The surface covered by the binder was a patchwork of helices and loops, with hydrophobic side chains lying among charged ones. It belonged to a NadR/Ttd14 AAA domain-containing protein from Dothideomycetes, and the binder was a helical miniprotein of 80 residues. All structures and effects on binding were computed, so they are plausible estimates rather than measurements.

Target sequence, possibly one domain of the protein: MSNAAPKNIFIIGAQCTGKTTLVEALADFYASRQVEPPPKIVSEVARNVMRRVDIHRHDIANTPERCLVLQEAIIQAQYDAESDLEVRRSWYISDRSGLDPVVYARLLVGEEGKQRLLELPTYSILEERMKQGLVFVCEAGCSWLVDDGTRLMPKDQEEWRRIDQAFRQLLQERGIEYVLVPSSVVGMRDRVDIVVKHF

Starting binder: SKKPSEEEIREVKLAFTSDDELEEEIKYIDVFAEIIAKFSGNYPKIKEKARDRFDSEEEKEKAEEMLDDYRLIFIILGFN

In silico complex, binder last:
Amino acid sequence: MSNAAPKNIFIIGAQCTGKTTLVEALADFYASRQVEPPPKIVSEVARNVMRRVDIHRHDIANTPERCLVLQEAIIQAQYDAESDLEVRRSWYISDRSGLDPVVYARLLVGEEGKQRLLELPTYSILEERMKQGLVFVCEAGCSWLVDDGTRLMPKDQEEWRRIDQAFRQLLQERGIEYVLVPSSVVGMRDRVDIVVKHF
Amino acid sequence: SKKPSEEEIREVKLAFTSDDELEEEIKYIDVFAEIIAKFSGNYPKIKEKARDRFDSEEEKEKAEEMLDDYRLIFIILGFN
């Protein structure tokens, strides 16, 4: 057993790309291999956010300042969840990251919204944690997920591609190295293998 | 788990609906929670099913607007 703590794993990308199922499969993989210490899972942080913000459904597309309030709250929630595990000396697999809200702020508000989030001290810490960890982008265009029947589907292929490109572009701009989990890789075992090879 | 339950979908929609609008909008929210939880298909077909639950064009247009707004919220909150 190595004494060095494993690198944290961040699974990110557009909606309907199998992120959550991959995170669950990775947790099962490490449990079956009896990896010590086992990873913790960071997920579902947005639930606590929606209880603390007073945001109306119209605000996301129509009120840039209110959209940014939501994205800032999500960044804070991600920071709190990761920091709790860092203090406990736990390594983790995160379903989404601090980058995700910045991607959506850029798409919904523009460069000014992106820049505002990048300047948050909490974001700087989240970004450094990603740079010290392993980042995987689940590529959009998974035709097999479209037929699965377990997910909310993308609005159209152009939106799906645009969000996918926004994740990759922002990672490149921030100098965050990442590994692509290609949409052509269908089997969950094969998707897990892509991540595990870099562990 | 992987797909949110009907109750989880409803909880999210209610969190982003003002108290002033709740009485008017609850019938749409309940329909959306049912359709999204039970129907698997592309988003245009989900919108078509939602529209079909209402009689007037005004209600159908409202349903589409609300569904579009909530879809963006689901994407941001990390629902797949």
């Amino acid at each position: 057993m190595s004494n060095a703590a494993p690198k944290n794993i961040f699974i990110i990308g557009a909606q309907c790309t199998g992120k959550t199922t991959l995170v669950e499969a990775l947790a099962d993989f490490y449990a079956s291999r009896q990896v010590e210490p086992p990873p913790k899972i960071v997920s579902e942080v947005a639930r606590n956010v929606m209880r603390r913000v007073d945001i109306h459904r119209h605000d996301i597309a129509n009120t840039p300042e209110r959209c940014l309030v939501l994205q800032e709250a999500i960044i804070q929630a991600q920071y709190d969840a990761e920091s709790d595990l860092e203090v406990r000396r736990s390594w983790y697999i995160s379903d989404r990251s601090g980058l995700d809200p910045v991607v959506y702020a850029r798409l919904l508000v523009g460069e000014e919204g992106k820049q505002r989030l990048l300047e948050l001290p909490t974001y700087s810490i989240l970004e450094e944690r990603m740079k010290q960890g392993l980042v995987f982008v689940c590529e959009a265009g998974c035709s097999w997920l479209v037929d699965d029947g377990t997910r909310l589907m993308p609005k159209d292929q152009e939106e799906w591609r645009r969000i996918d490109q926004a994740f990759r572009q922002l990672l490149q701009e921030r100098g965050i190295e990442y590994v692509l989990v290609p949409s052509s890789v269908v089997g969950m075992r094969d998707r897990v293998d892509i991540v595990v090879k870099h562990f | 788990s992987k797909k949110p339950s009907e109750e989880e979908i409803r909880e999210v929609k209610l969190a982003f609906t003002s108290d002033d609008e709740l009485e008017e909008e609850i019938k749409y929210i309940d329909v959306f929670a049912e359709i999204i939880a039970k129907f698997s298909g592309n988003y245009p077909k989900i919108k078509e099913k939602a529209r079909d639950r209402f009689d007037s064009e005004e209600e159908k247009e409202k349903a589409e607007e609300m569904l579009d707004d909530y879809r963006l919220i689901f994407i941001i909150l990390g629902f797949n």

Each mutant was made from the working design, the best binder up to that point, and compared with it. The first combined p.Phe16Leu, p.Ser40Tyr and p.Gly41Val. Binder Phe16 had rested against target Met50, Ile55 and Arg57, and Ser40 against target Gly149, while Gly41 had no steady partner. With these changes, the binder was predicted to bind far more loosely. No reliable complex emerged, so a smaller side chain at 16 and a bulkier, stiffer loop were both possible causes.

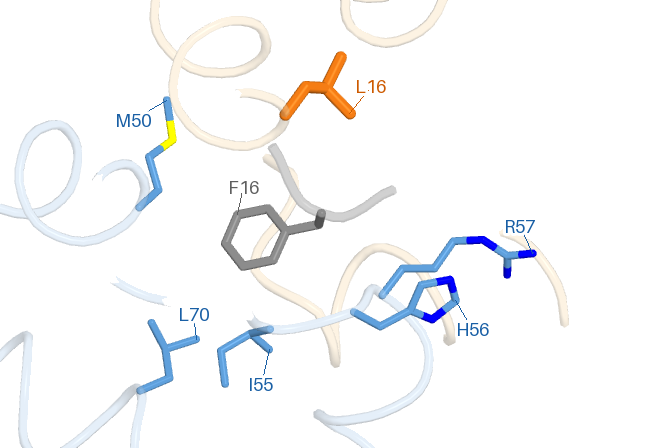
The p.Phe16Leu change overlaid on the earlier pose, with the old side chain gray, the new one orange, and target Met50, Ile55 and Arg57 among the blue residues. Each close-up shows one of several predicted models, with close polar atoms joined by dashes; the text goes by what most predictions agree on, which may be fewer bonds.

The next mutant paired p.Lys3Ala with p.Arg71Ile. Binder Lys3 had touched target Thr150, and Arg71, in helix 4, had lain against target Lys155 and formed a salt bridge with Glu159. In predicted binding, this was a large step backward. The binder could not be placed confidently, but isoleucine's inability to pair with a carboxylate may have contributed.

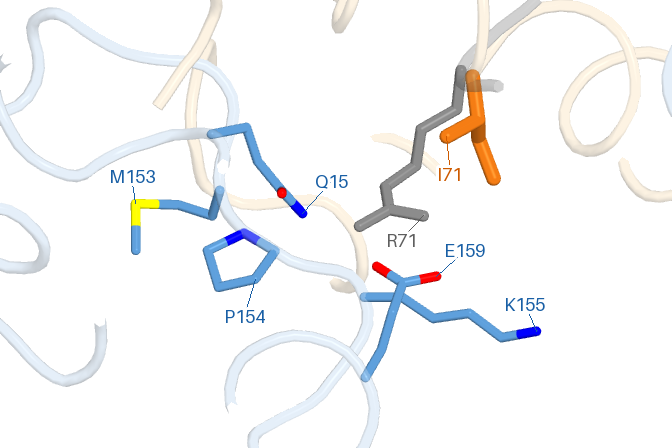
The p.Arg71Ile change overlaid on the earlier pose, near target Lys155 and Glu159.

The changes p.Lys3Phe, p.Tyr70Met and p.Ile76Val came together. Binder Lys3 had met target Thr150, Tyr70 had met target Arg57, and Ile76 had occupied a pocket of target Ile60, Leu70, Tyr104 and Leu108. They pushed modelled binding downward. The pose was uncertain, leaving an underfilled pocket as only one possible explanation.

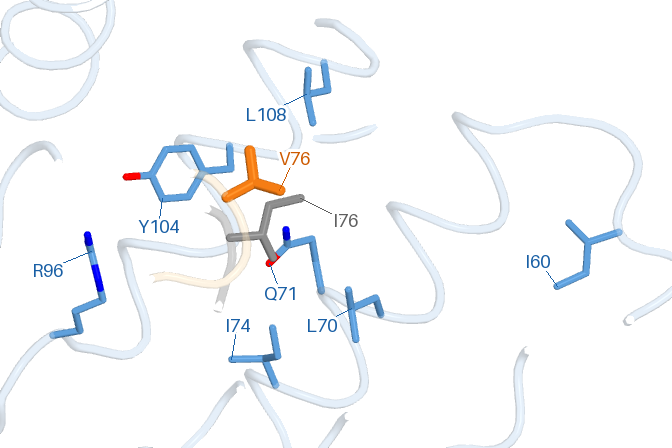
The p.Ile76Val change among target Ile60, Leu70, Tyr104 and Leu108.

In helix 4, p.Lys62Gln and p.Asp69Met replaced two neighbors of target Arg57: a lysine of like charge, and an aspartate that formed a salt bridge with it and a hydrogen bond with target His58. Once both were made, the binder was expected to hold much more loosely. No dependable pose remained. Losing the bridge probably outweighed any relief from repulsion.

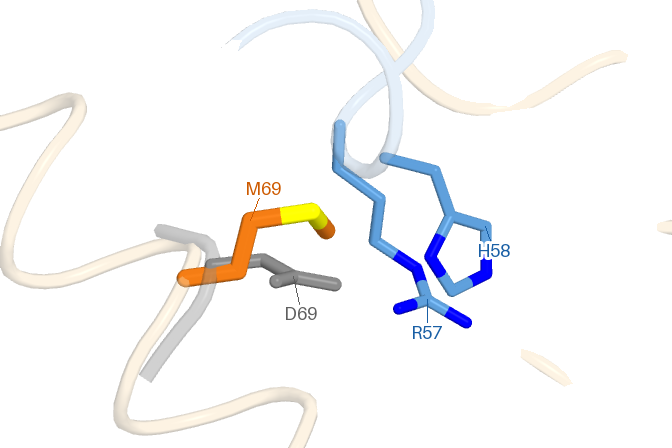
The p.Asp69Met change overlaid on the earlier pose, beside target Arg57 and His58.

The pair p.Lys3Arg and p.Asp68Glu altered the loop lysine beside target Thr150 and a helix 4 aspartate with no steady contact. In predicted binding, this was an improvement, and both changes were kept. Binder Arg3 only grazed target Gly149 and Glu68 found no partner, so the contacts did not explain the gain.

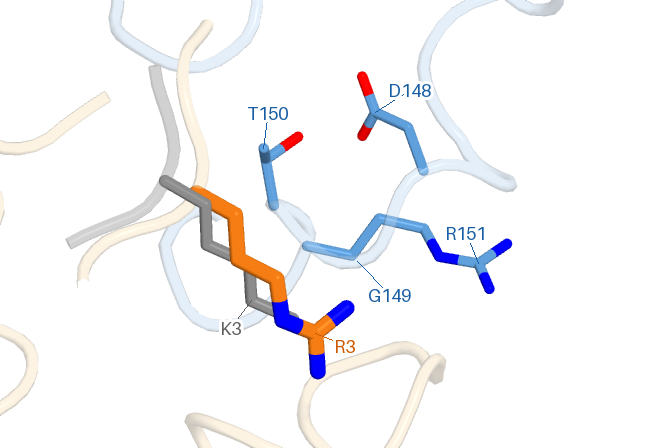
The p.Lys3Arg change beside target Asp148 through Arg151.

Another mutant carried p.Pro44Ser and p.Leu77Arg. Binder Pro44, in helix 3, had brushed target Lys155, and Leu77, in helix 4, had rested on target Ala46. The pair drove computed binding sharply downward. No trustworthy pose was found, although arginine plausibly suited neither the nonpolar contact nor the nearby charge of target Arg47.

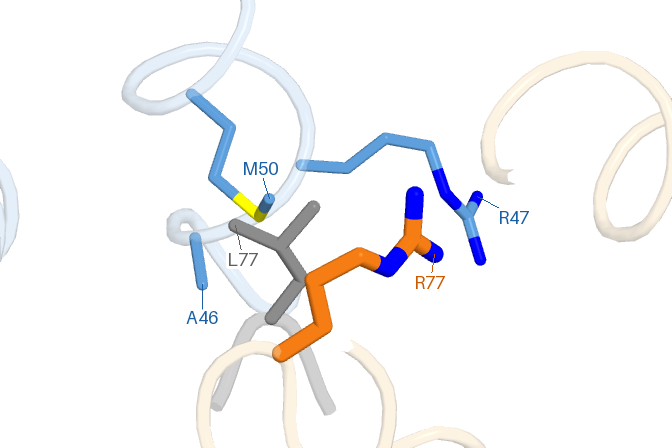
The p.Leu77Arg change near target Ala46, Arg47 and Met50.

Next came p.Lys13Val, p.Ile75Met and p.Leu77Ile. Binder Lys13 had no regular partner, Ile75 had touched target Tyr104 and hydrogen-bonded through its backbone to target Arg96, and Leu77 had met target Ala46. So changed, the binder was predicted to bind more tightly and became the working design. Met75 kept those contacts and added target Leu108, which binder Leu72 now also reached, along with target Ile60. Ile77 spread across target Ala46, Arg47 and Met50. Broader hydrophobic packing was the likely reason, though no single change could be credited.

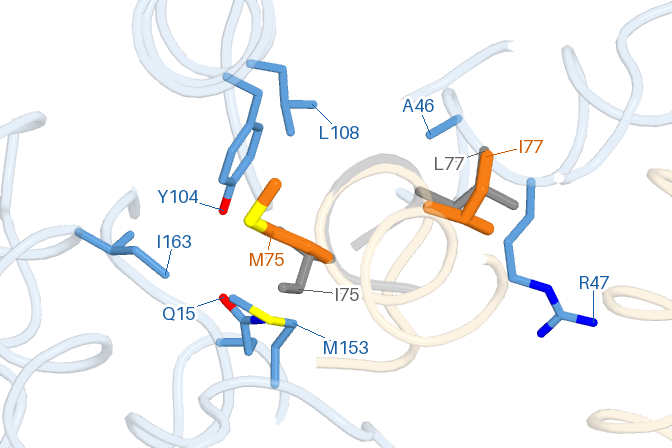
The p.Ile75Met and p.Leu77Ile changes near target Ala46, Arg47, Tyr104 and Leu108.

The combination of p.Phe16Leu and p.Met75Ile replaced the ring lying on target Met50, Ile55 and Leu70 and the methionine touching target Tyr104 and Leu108. For modelled binding, it was a step backward. Binder Leu16 fell short of target Leu70, Ile75 exchanged target Leu108 for Gln15, and helix 1 lost some contact with target Met50. Both positions seemed to benefit from reach.

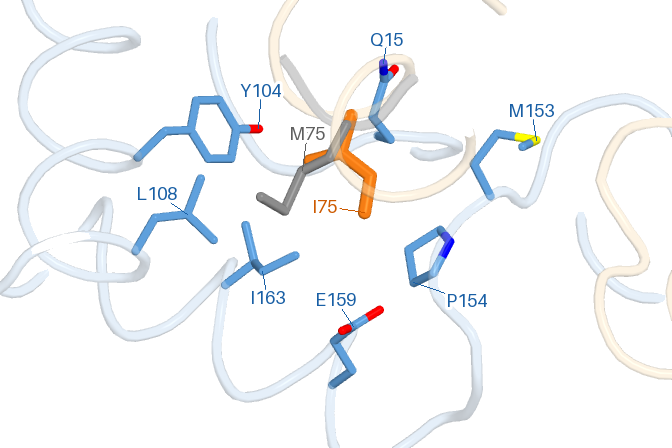
The p.Met75Ile change near target Gln15, Tyr104 and Leu108.

In the mutant with p.Glu21Arg and p.Arg71Gln, the old glutamate had skimmed target His58, while the old arginine had touched target Leu152 and Lys155 and paired with Glu159. Predicted binding moved essentially nowhere. Binder Arg21 hydrogen-bonded to target His58 but approached the like charge of Arg57. Binder Gln71 met target Met153 and hydrogen-bonded to Glu159, perhaps compensating for the salt bridge. Neither change was kept.

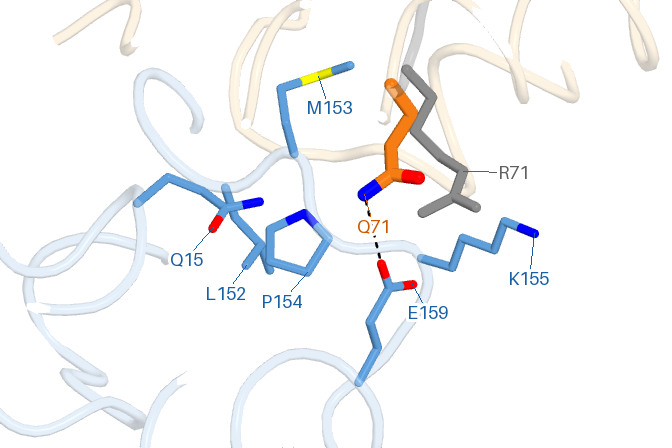
The p.Arg71Gln change near target Met153, Lys155 and Glu159.

Two side chains were shortened by p.Ile46Val and p.Ile73Val. The first, in helix 3, had grazed target Leu152, and the second, in helix 4, had leaned on target Arg57. With both valines in place, tighter binding was predicted, and this became the working design. Val73 kept its contact, binder Val46 and Tyr43 met target Met153, and binder Glu8 gained a salt bridge with target Arg47. The smaller residues may have let the helices settle more closely against the target.

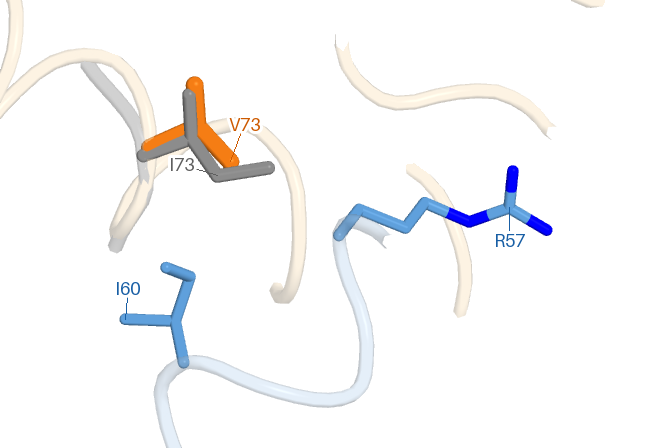
The p.Ile73Val change beside target Arg57 and Ile60.

The following mutant joined p.Thr17Glu, p.Val46Glu and p.Ile76Leu. Binder Thr17 had brushed target His56 and Arg57, Val46 had met target Met153, and Ile76 had sat among target Ile60, Leu70, Gln71 and Leu108, its backbone bonded to Arg96. In computed binding, this was a major setback. Glu17 paired with target Arg57, but Glu46 had no steady partner, and Leu76 lost target Leu70, Gln71 and Arg96 while gaining Tyr104. The new salt bridge apparently could not offset the poorer fit.

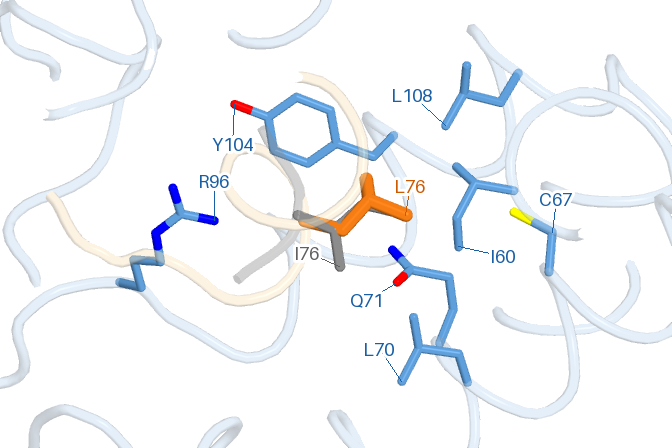
The p.Ile76Leu change among target Ile60, Leu70, Arg96 and Tyr104.

With p.Ser18Val, p.Met75Arg and p.Phe79Tyr, the residues replaced were a serine grazing target His56, the methionine on target Tyr104 and Leu108, and a phenylalanine on target Arg47. Together they lowered predicted binding. Val18 and Tyr79 kept the same neighbors, whereas Arg75 paired with target Glu159 and gave up Leu108 and the backbone bond to Arg96, probably an unfavorable exchange.

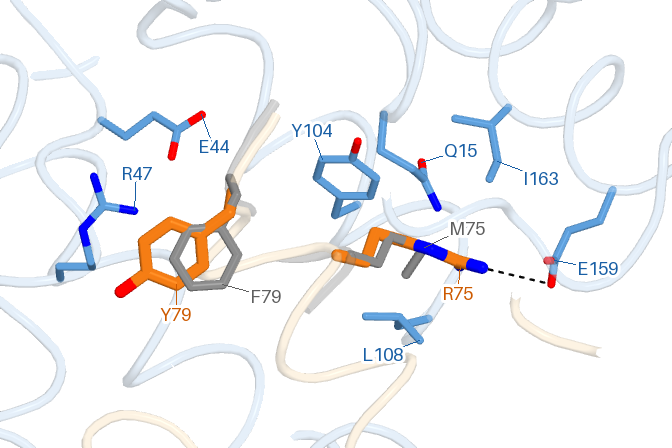
The p.Met75Arg and p.Phe79Tyr changes near target Arg47, Tyr104 and Glu159.

The set p.Arg3Leu, p.Leu72Tyr and p.Asn80His followed. Binder Arg3 had by then hydrogen-bonded to the backbone of target Asp148, Leu72 had touched target Ile60, and Asn80 had hydrogen-bonded to target Cys16, Lys19 and Thr20. The resulting binder was expected to bind about as before and was not retained. Leu3 and His80 lost those bonds, while Tyr72 added target Ala61 and Leu108. Either the extra packing compensated, or the bonds at the chain ends mattered little.

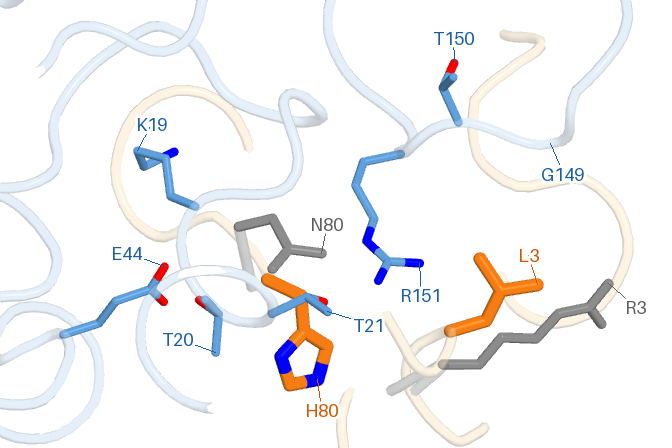
The p.Asn80His and p.Arg3Leu changes near target Lys19, Thr20 and Gly149.

The loop changes p.Ser1Arg, p.Arg3Lys and p.Asn42Gly replaced a serine on target Thr21, the arginine bonded to target Asp148, and an asparagine without a steady partner. In predicted binding, they were neither a gain nor a loss, and the working design stood. Arg1 lost its contact, Lys3 preserved the bond, and Gly42 skimmed target Arg151, suggesting a tolerant periphery.

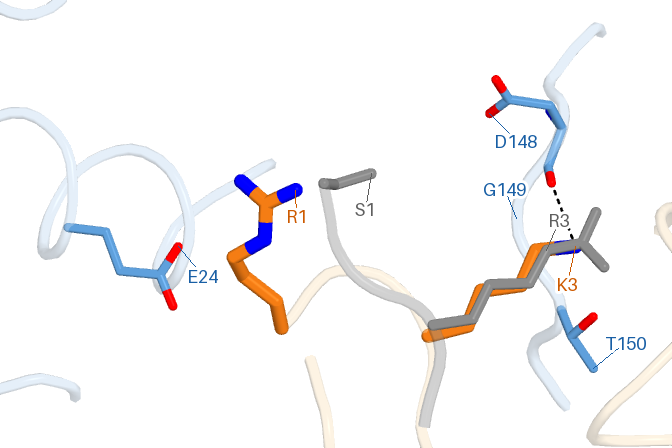
The p.Ser1Arg and p.Arg3Lys changes near target Glu24 and Asp148, with the old binder overlaid on the new pose.

Another mutant combined p.Phe16Gln, p.Ser40Val and p.Tyr70Asp. Binder Phe16 had nestled among target Met50, Ile55, His56, Arg57 and Leu70. Ser40 had hydrogen-bonded to the target backbone at Gly149, Arg151 and Met153, and binder Tyr70 to target Arg57. Modelled binding fell steeply. No credible pose survived, perhaps because two aromatic rings and a hydrogen-bonding serine disappeared together.

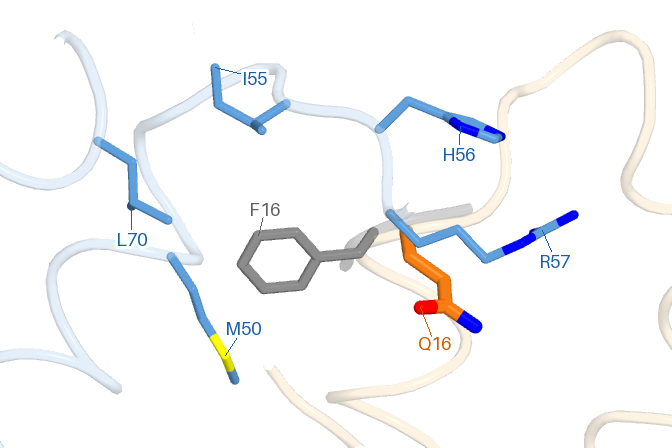
The p.Phe16Gln change overlaid on the earlier pose, among target Met50, Ile55 and Leu70.

The adjacent changes p.Met75Glu and p.Ile76Lys replaced side chains covering the target patch around Ile60, Leu70, Tyr104 and Leu108. With them, the binder was predicted to bind far more weakly. Both backbone bonds to target Arg96 vanished, Glu75 approached the like charge of target Glu159, and Lys76 lay against target Ile60 and Leu108. Repulsion and the cost of burying charge were the likely penalties.

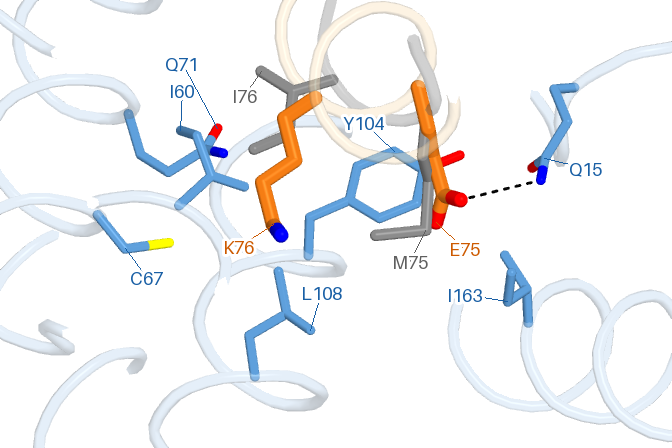
The p.Ile76Lys and p.Met75Glu changes near target Ile60, Tyr104 and Leu108.

The pair p.Phe16His and p.Arg71Asn altered the ring seated among target Met50, Ile55 and Leu70 and the arginine paired with target Glu159. In expected binding, it was a long step backward. Binder His16 hydrogen-bonded to the backbone of target Ile55 but packed only against Met50. Asn71 merely brushed target Pro154, and helix 1 lost its salt bridges to target Arg47. Histidine was probably too polar, and asparagine too short.

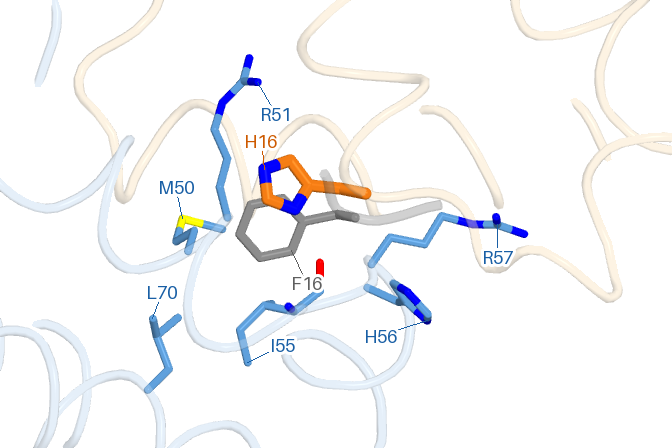
The p.Phe16His change among target Met50, Ile55, Arg57 and Leu70.

The best design overall carried p.Lys3Arg, p.Lys13Val, p.Ile46Val, p.Asp68Glu, p.Ile73Val, p.Ile75Met and p.Leu77Ile. It was predicted to bind far better than the starting binder, with a confidently modelled interface.

Final binder: SKRPSEEEIREVVLAFTSDDELEEEIKYIDVFAEIIAKFSGNYPKVKEKARDRFDSEEEKEKAEEMLEDYRLVFMIIGFN

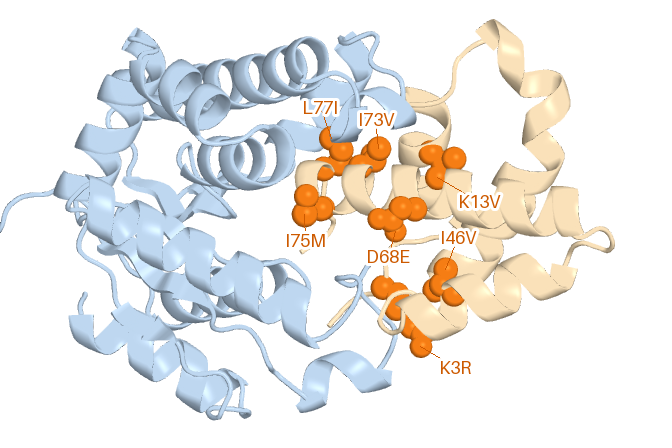
The final complex, with the target pale blue, the binder pale orange, and side chains that differ from the start as orange spheres.

The predictions favored a hydrophobic end to binder helix 4: methionine at 75 reaching target Tyr104 and Leu108, isoleucine at 76 beside target Ile60 and Leu70, and isoleucine at 77 over target Ala46 and Met50, with the backbone at 75 and 76 bonded to target Arg96. Phenylalanine at binder position 16 appeared to be a second anchor. Around these, the favored design placed Glu25, Asp69, Tyr70 and a compact Val73 against target Arg57, and acidic residues at 8 and 11 against target Arg47. It also had Ser40 and Val46 along the target loop bearing Met153, and a polar side chain at 71 long enough to reach target Glu159.

Because changes always came in groups, these preferences remained inferences. The chain ends seemed comparatively forgiving. The predictions disfavored mutants that put charge at binder positions 75 to 77, reshaped Ile76, made position 16 smaller or more polar, or removed the acid at 69.